The target was a nucleotidyltransferase domain from Bacteroidales: MNRKELVKRLKYMIKSVAPNSQTILYGSEARGEAKQNSDIDILILVDKDTVSPMEEDVITAPIYDLEIETGTIISPIVMTRKAWEAAKRKTVFYYNVMKDGVLL

The starting binder was a nanobody: DVQLVESGGGLVQAGGSLRLSCAASGFTGRTIFSYWGRQAPGKGREWVSGITERRGYTAYASSVKGRFTISRDNAKNTLYLQMNNLKPEDTALYYCARRTREGLEPTIYWGQGTQVTVSS

Modelled complex:
Amino acid sequence: MNRKELVKRLKYMIKSVAPNSQTILYGSEARGEAKQNSDIDILILVDKDTVSPMEEDVITAPIYDLEIETGTIISPIVMTRKAWEAAKRKTVFYYNVMKDGVLL
Amino acid sequence: DVQLVESGGGLVQAGGSLRLSCAASGFTGRTIFSYWGRQAPGKGREWVSGITERRGYTAYASSVKGRFTISRDNAKNTLYLQMNNLKPEDTALYYCARRTREGLEPTIYWGQGTQVTVSS
């Protein structure tokens, strides 16, 4: 499975487990600079006031299964949309995602 | 303190079997998955096999698929690698690793390794 197919599979899998989420690809994959051993960095925004560790697990478990299956490192971050908006212009992470992120 | 301690390595003839164990202790973060890697002398690290914590999904490098089996015993907090039909090219330092999540950043912990030597 090539990296573009993997990203597409991630998009559909995340929509299946979190239908109201928004997923942003960022980092080297989003810039088109990824190498074979580069991480796939994704930010998953959910429309909830809070996300418990258990709720996060439901979303990320199939992603980690896919990481093991493919040997490609996938680095998911799950946040509420509210927390993401509160981080606006306050963190290096926010800046990096907004600089080159691609909505999936 | 966090520890991963491998055991079960040794010298074995080609075609033989070994079972590696990795005992974990002191972990407070949530485990995401565990895996075995190996490093032969003068070579880079090679991922061998992994198992995810939540669903127990397993995967193998093509070089070991069909010969090695990863498993775990959560009651003993121990990861296993059953290695069958061993070949000289399997000679390496075998180490376990555990990917955890503490806050937003995942962390990887490594064991010291156990030597496996396969004679022809």

The site centred on a helical stretch of the target, where acidic Glu56, Asp57, Asp65, Glu67 and Glu69 lay among Ala61, Pro62, Tyr64 and Ile68. All three of the binder's CDR loops reached it. Residues are numbered sequentially along each chain, not by an antibody scheme. Every structure and binding outcome here was computed, not measured.

## Step 1: Thr58

Binder threonine 58, in CDR2 and without a lasting target contact, was mutated to phenylalanine. Next to the starting design, the variant was predicted to bind worse. It could not be placed reliably on the target, and the contacts did not explain the loss.

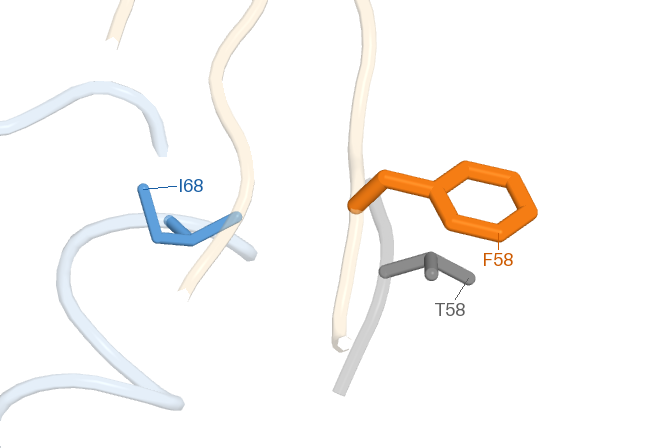
Threonine 58 to phenylalanine near target Ile68, with the old side chain gray, the new one orange and the target blue. Dashes in these pictures mark polar contacts in a single prediction; the discussion ignores those that don't recur across predictions.

## Step 2: Phe33

In CDR1, phenylalanine 33 to arginine replaced a ring resting on target Glu67 and Ile68. The modelled interface bound worse. No dependable binding arrangement emerged; a charged group probably suited nonpolar Ile68 less well than the ring.

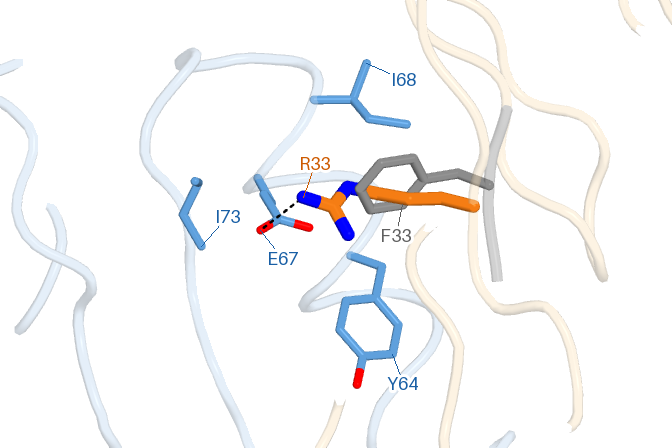
Phenylalanine 33 to arginine, with target Tyr64, Glu67, Ile68 and Ile73.

## Step 3: Arg55

Arginine 55 to lysine changed a CDR2 residue that lay against target Ala61 and Pro62 and formed a salt bridge with Asp65. The variant was expected to bind less tightly than the starting design. Its placement was uncertain, but the loss suggested that positive charge alone was insufficient here.

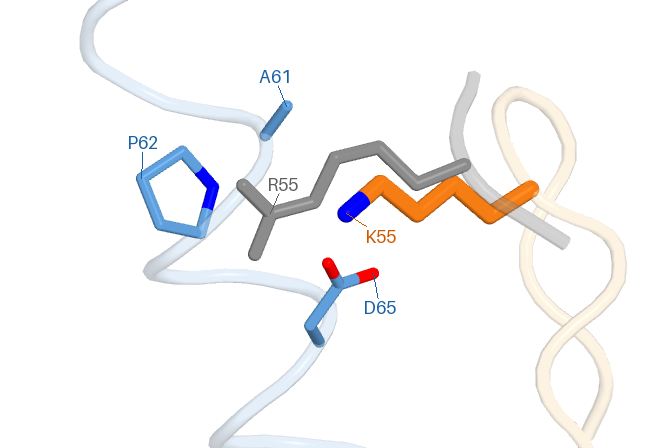
Arginine 55 to lysine, with target Ala61, Pro62 and Asp65.

## Step 4: Gly50

Glycine 50 to isoleucine added a branched side chain where CDR2 only grazed target Ile68. With this mutation, the predicted complex weakened. No clear bound geometry was found, possibly because the side chain lacked room.

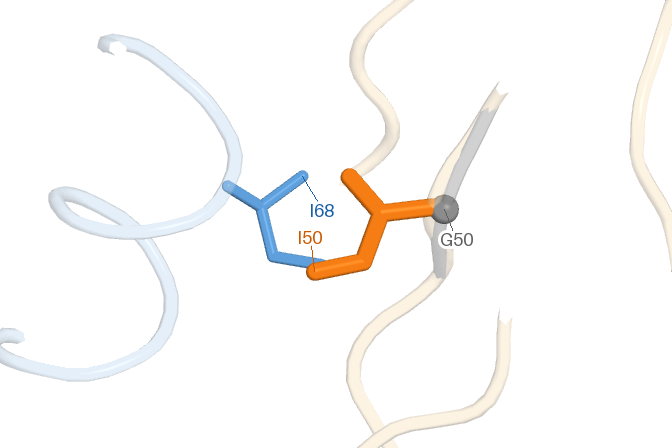
Glycine 50 to isoleucine, overlaid on the earlier pose beside target Ile68.

## Step 5: Gly50

Glycine 50 to valine put a smaller branched residue at the same glancing contact with target Ile68. Computed binding strength seemed lower than for the starting design. The variant had no trustworthy placement, so even valine may have been too bulky.

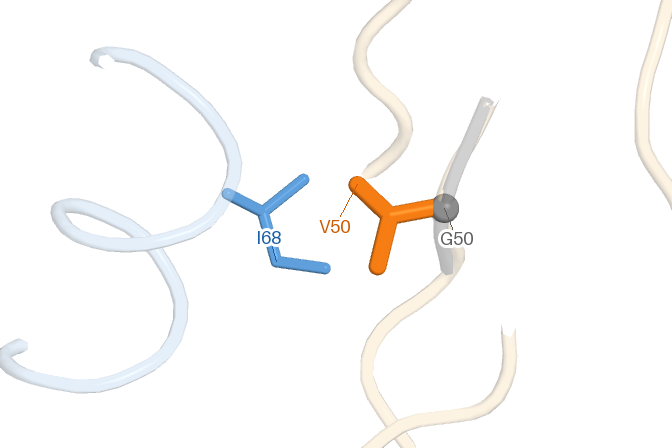
Glycine 50 to valine, overlaid on the earlier pose beside target Ile68.

## Step 6: Ile32

Isoleucine 32 to asparagine put a polar group where CDR1 leaned on target Tyr64. The mutation made little difference to predicted binding and was not kept. Asn32 still met Tyr64, while binder Thr52 gained contact with that ring and binder Arg99 hydrogen-bonded to target Ser75. The position apparently did not require a hydrophobic residue.

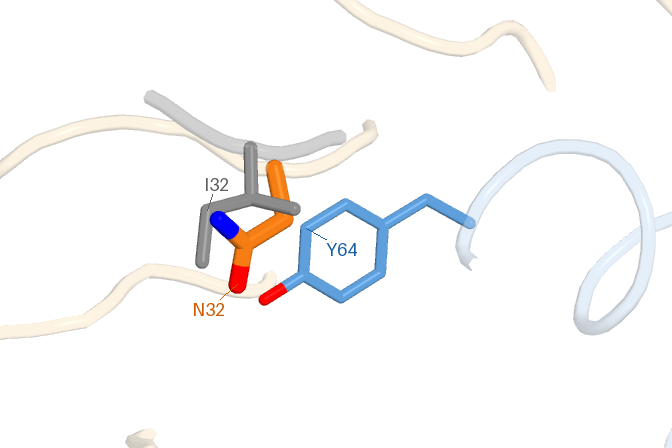
Isoleucine 32 to asparagine, with target Tyr64.

## Step 7: Arg55

Arginine 55 to tyrosine exchanged the binder's salt-bridge partner for target Asp65 for a neutral ring. Compared with the starting design, the variant was modelled to bind worse. Its contacts were unresolved, but losing the charge pair was a likely cause.

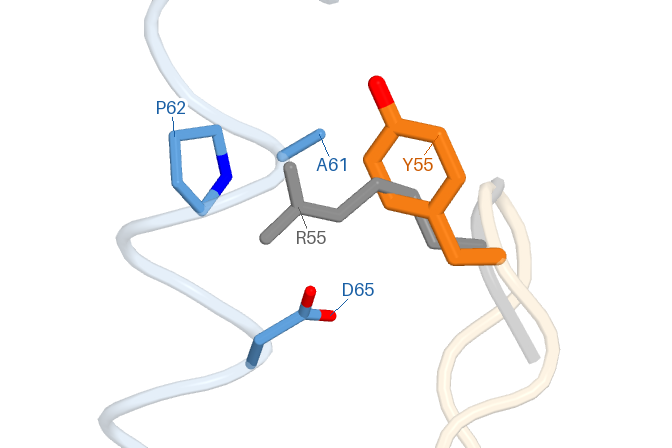
Arginine 55 to tyrosine, overlaid on the earlier pose with target Ala61, Pro62 and Asp65.

## Step 8: Gly50

Glycine 50, at the edge of target Ile68, was mutated to leucine. The computed interface bound worse, with no reliable arrangement. Together with isoleucine and valine, this suggested that the binder needed glycine's small size or backbone freedom here.

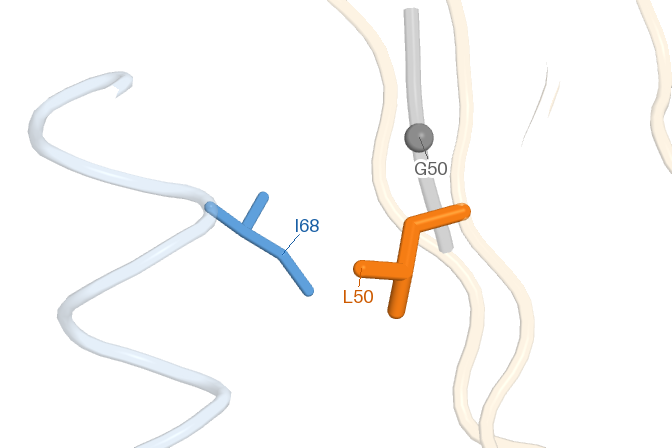
Glycine 50 to leucine, with target Ile68.

## Step 9: Arg99

In CDR3, arginine 99 to valine removed a side chain that lay along target Glu67 and formed a salt bridge with it. The variant was predicted to bind less tightly than the starting design. It could not be positioned with confidence, plausibly because valine offered the carboxylate no partner.

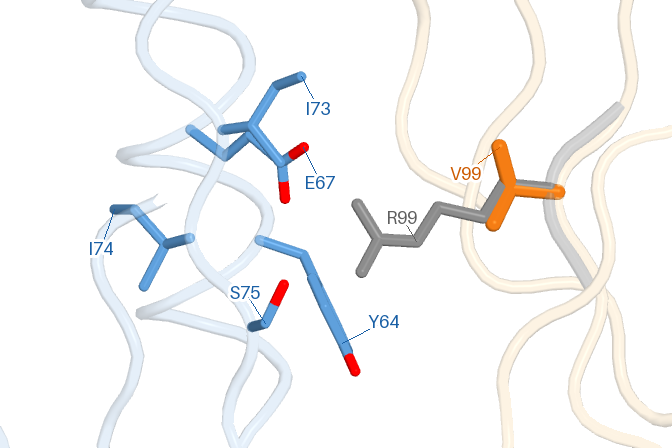
Arginine 99 to valine, overlaid on the earlier pose with target Glu67 and its neighbours.

## Step 10: Arg99

Arginine 99 to glycine left no side chain facing target Glu67. The modelled complex weakened as a result. Its geometry was unclear; the lost salt bridge, and perhaps a looser loop, could have been responsible.

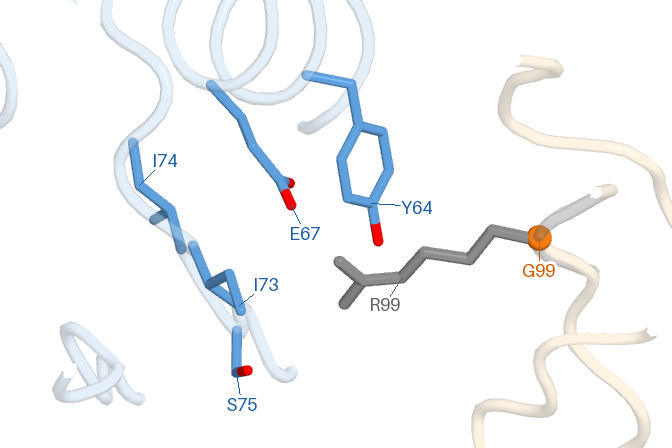
Arginine 99 to glycine, overlaid on the earlier pose with target Glu67 and its neighbours.

## Step 11: Arg99

Arginine 99 to lysine swapped the guanidinium group paired with target Glu67 for an amine. Predicted binding strength was far higher than for the starting design, and this became the best design so far. Lys99 kept the salt bridge but no longer lay against Glu67. Its smaller charged tip may have fitted more easily, though the contacts did not explain so large a gain.

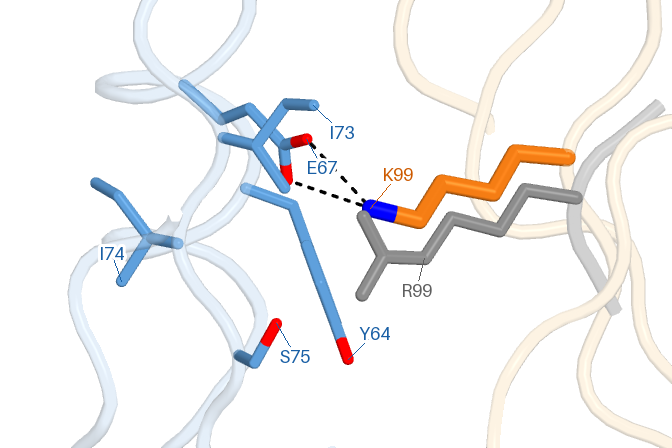
Arginine 99 to lysine, with target Tyr64, Glu67, Ile73, Ile74 and Ser75.

## Step 12: Lys99

Lysine 99 to aspartate reversed the charge that paired with target Glu67. In the prediction, this made the nanobody bind far worse than the best design so far. No credible placement remained, consistent with repulsion between the carboxylates.

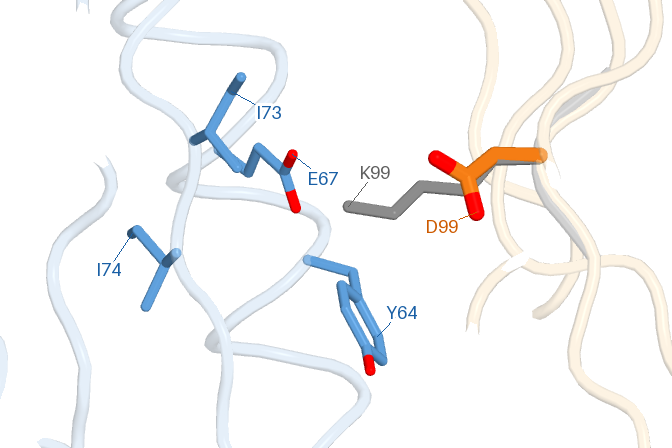
Lysine 99 to aspartate, overlaid on the earlier pose with target Glu67 and its neighbours.

## Step 13: Phe33

Phenylalanine 33 to asparagine removed a ring that by then touched target Tyr64, Glu67 and Ile68. Next to the best design so far, the variant was predicted to bind worse. Asn33 hydrogen-bonded to Glu67 and still met Ile68, but not Tyr64. Elsewhere the binder gained contacts with target Gly71, Ile74 and Ile77, while its Arg54 left target Ala61 and its Arg101 lost a hydrogen bond to Tyr64. The gains apparently could not replace the ring's broad surface.

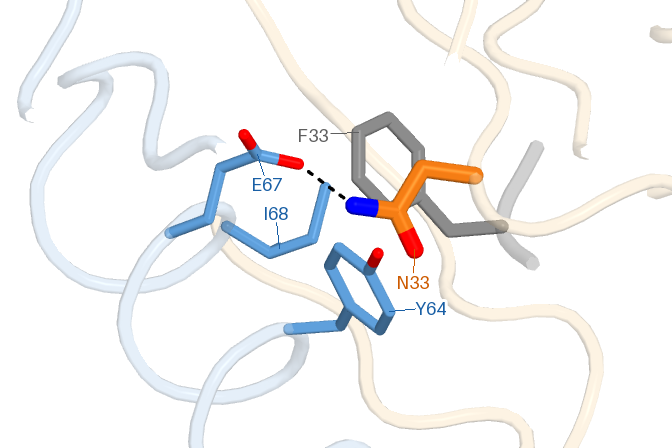
Phenylalanine 33 to asparagine, with target Tyr64, Glu67 and Ile68.

## Step 14: Tyr57

Tyrosine 57 to arginine replaced a CDR2 ring that covered target Asp65, Ile68 and Glu69 and hydrogen-bonded to Glu69. The modelled interface bound worse. Arg57 formed a salt bridge with Glu69 and stayed against Asp65 but lost Ile68, suggesting that nonpolar contact mattered more here than added charge.

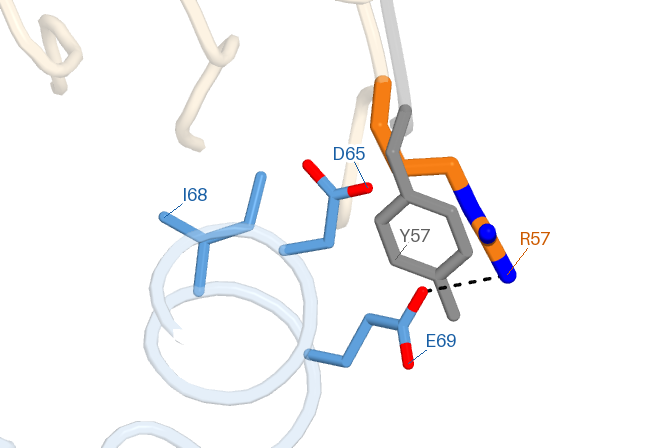
Tyrosine 57 to arginine, with target Asp65, Ile68 and Glu69.

## Step 15: Pro106

Proline 106 to phenylalanine changed a CDR3 residue with no consistent target contact. The predicted complex strengthened, and the mutation joined Lys99 in the best design so far. Phe106 settled against target Tyr64, Ser75, Pro76 and Ile77. Binder Lys99 now lay along target Glu67 and hydrogen-bonded to the Ile74 backbone; binder Thr52 reached Tyr64, while binder Arg101 lost its hydrogen bond to it. The ring probably helped by spanning the target's helix and neighbouring strand.

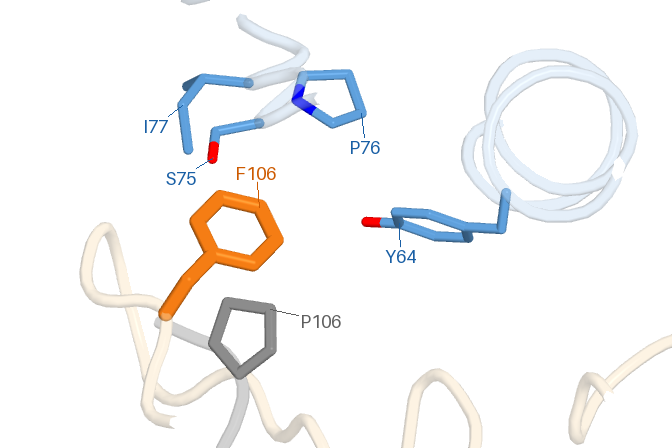
Proline 106 to phenylalanine, with target Tyr64, Ser75, Pro76 and Ile77.

## Step 16: Leu104

Leucine 104 to phenylalanine enlarged a CDR3 residue touching target Ile77 and Phe93. Computed binding strength seemed level with the best design so far, and leucine stayed. Phe104 kept those contacts and added target Met79, so either hydrophobic residue appeared adequate.

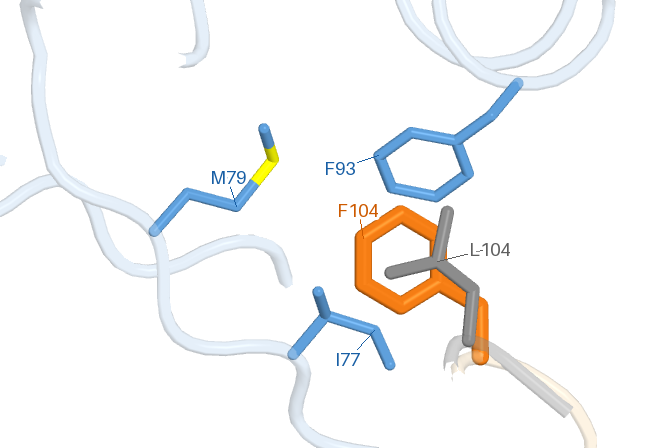
Leucine 104 to phenylalanine, with target Ile77, Met79 and Phe93.

## Step 17: Lys99

Lysine 99 to asparagine shortened and neutralised the binder's link to target Glu67 and the Ile74 backbone. The mutation made predicted binding far worse. The variant had no well-defined position, again pointing to a need for reach and positive charge.

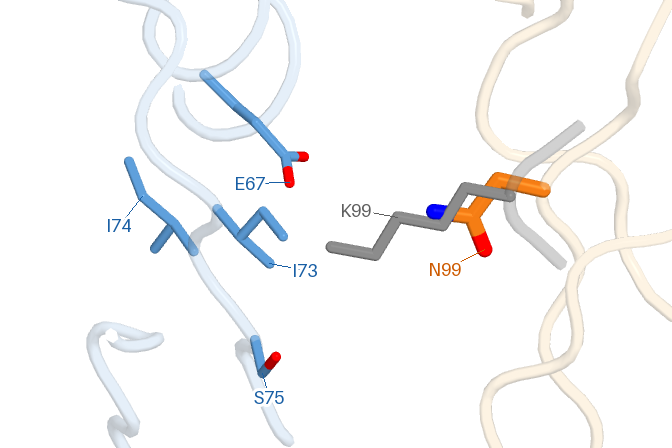
Lysine 99 to asparagine, with target Glu67, Ile73, Ile74 and Ser75.

## Step 18: Phe33

Phenylalanine 33 to arginine was tried with Lys99 and Phe106 present, replacing the ring on target Glu67 and Ile68. Beside the best design so far, the variant was expected to bind worse. Arg33 touched both residues and formed a salt bridge with Glu67, but binder Thr52 no longer pressed against target Asp65, and binder Tyr57 lost its hydrogen bond to target Glu69. Arginine may have disturbed the seating of CDR2.

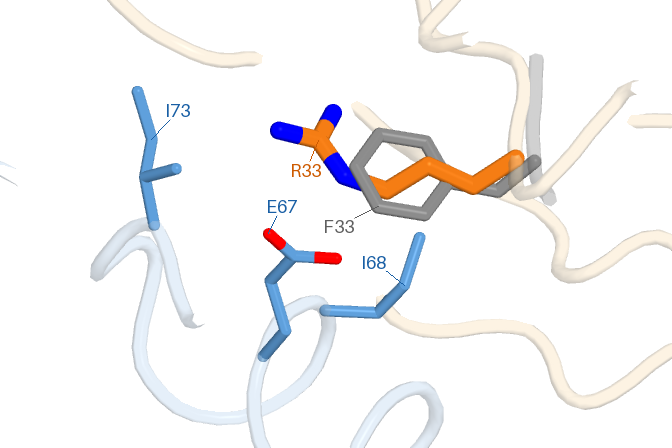
Phenylalanine 33 to arginine, with target Glu67, Ile68 and Ile73.

## Step 19: Arg55

Arginine 55 to glutamine neutralised the residue facing target Ala61, Pro62 and Asp65. The variant was predicted to bind less tightly than the best design so far. Gln55 kept Ala61, lost Pro62 and made only a hydrogen bond to Asp65. With the lysine and tyrosine results, this implied that both arginine's charge and its shape mattered.

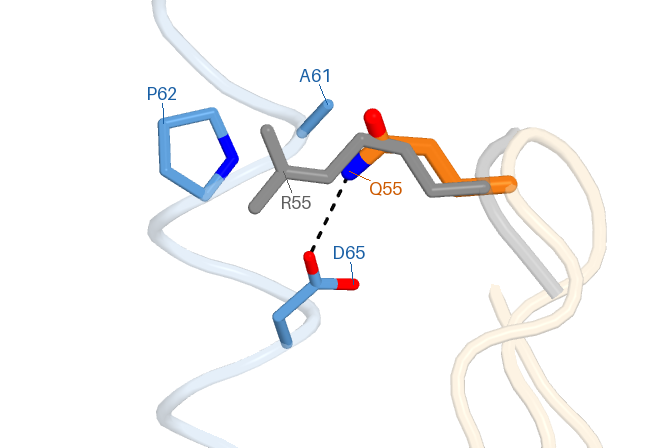
Arginine 55 to glutamine, with target Ala61, Pro62 and Asp65.

## The resulting design

The best design overall carried arginine 99 to lysine and proline 106 to phenylalanine: DVQLVESGGGLVQAGGSLRLSCAASGFTGRTIFSYWGRQAPGKGREWVSGITERRGYTAYASSVKGRFTISRDNAKNTLYLQMNNLKPEDTALYYCARKTREGLEFTIYWGQGTQVTVSS

It was predicted to bind far better than the start, with moderate confidence in the modelled interface.

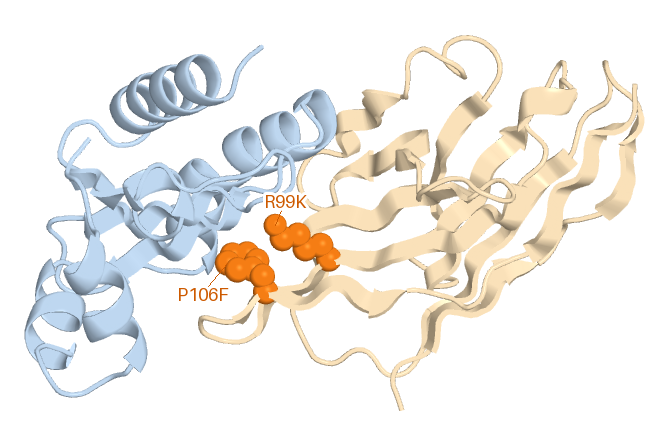
The final complex, with the target pale blue, the binder pale orange and the mutated side chains as orange spheres.

## What the predictions favoured

The predictions favoured specific positive side chains opposite the target's acids: lysine at binder position 99 for Glu67, and arginine at 55 for Asp65. The two were not interchangeable. Binder Arg30 and Arg54 paired with target Asp57, and binder Arg101 with target Glu56, though none was varied.

They also favoured rings on the target's nonpolar surface: binder Phe33 and Tyr57 on Ile68, and binder Phe106 between Tyr64 and the strand. Binder Trp47, Thr52 and Ala59, all untested, completed the cover of Ile68. Position 104 accepted leucine or phenylalanine, and 32 isoleucine or asparagine.

The binder changes to avoid, by these predictions, were bulky residues in place of Gly50, phenylalanine at 58, neutral residues at 55 or 99, an acid at 99, and trading the rings at 33 or 57 for polar side chains, even ones that gained a salt bridge.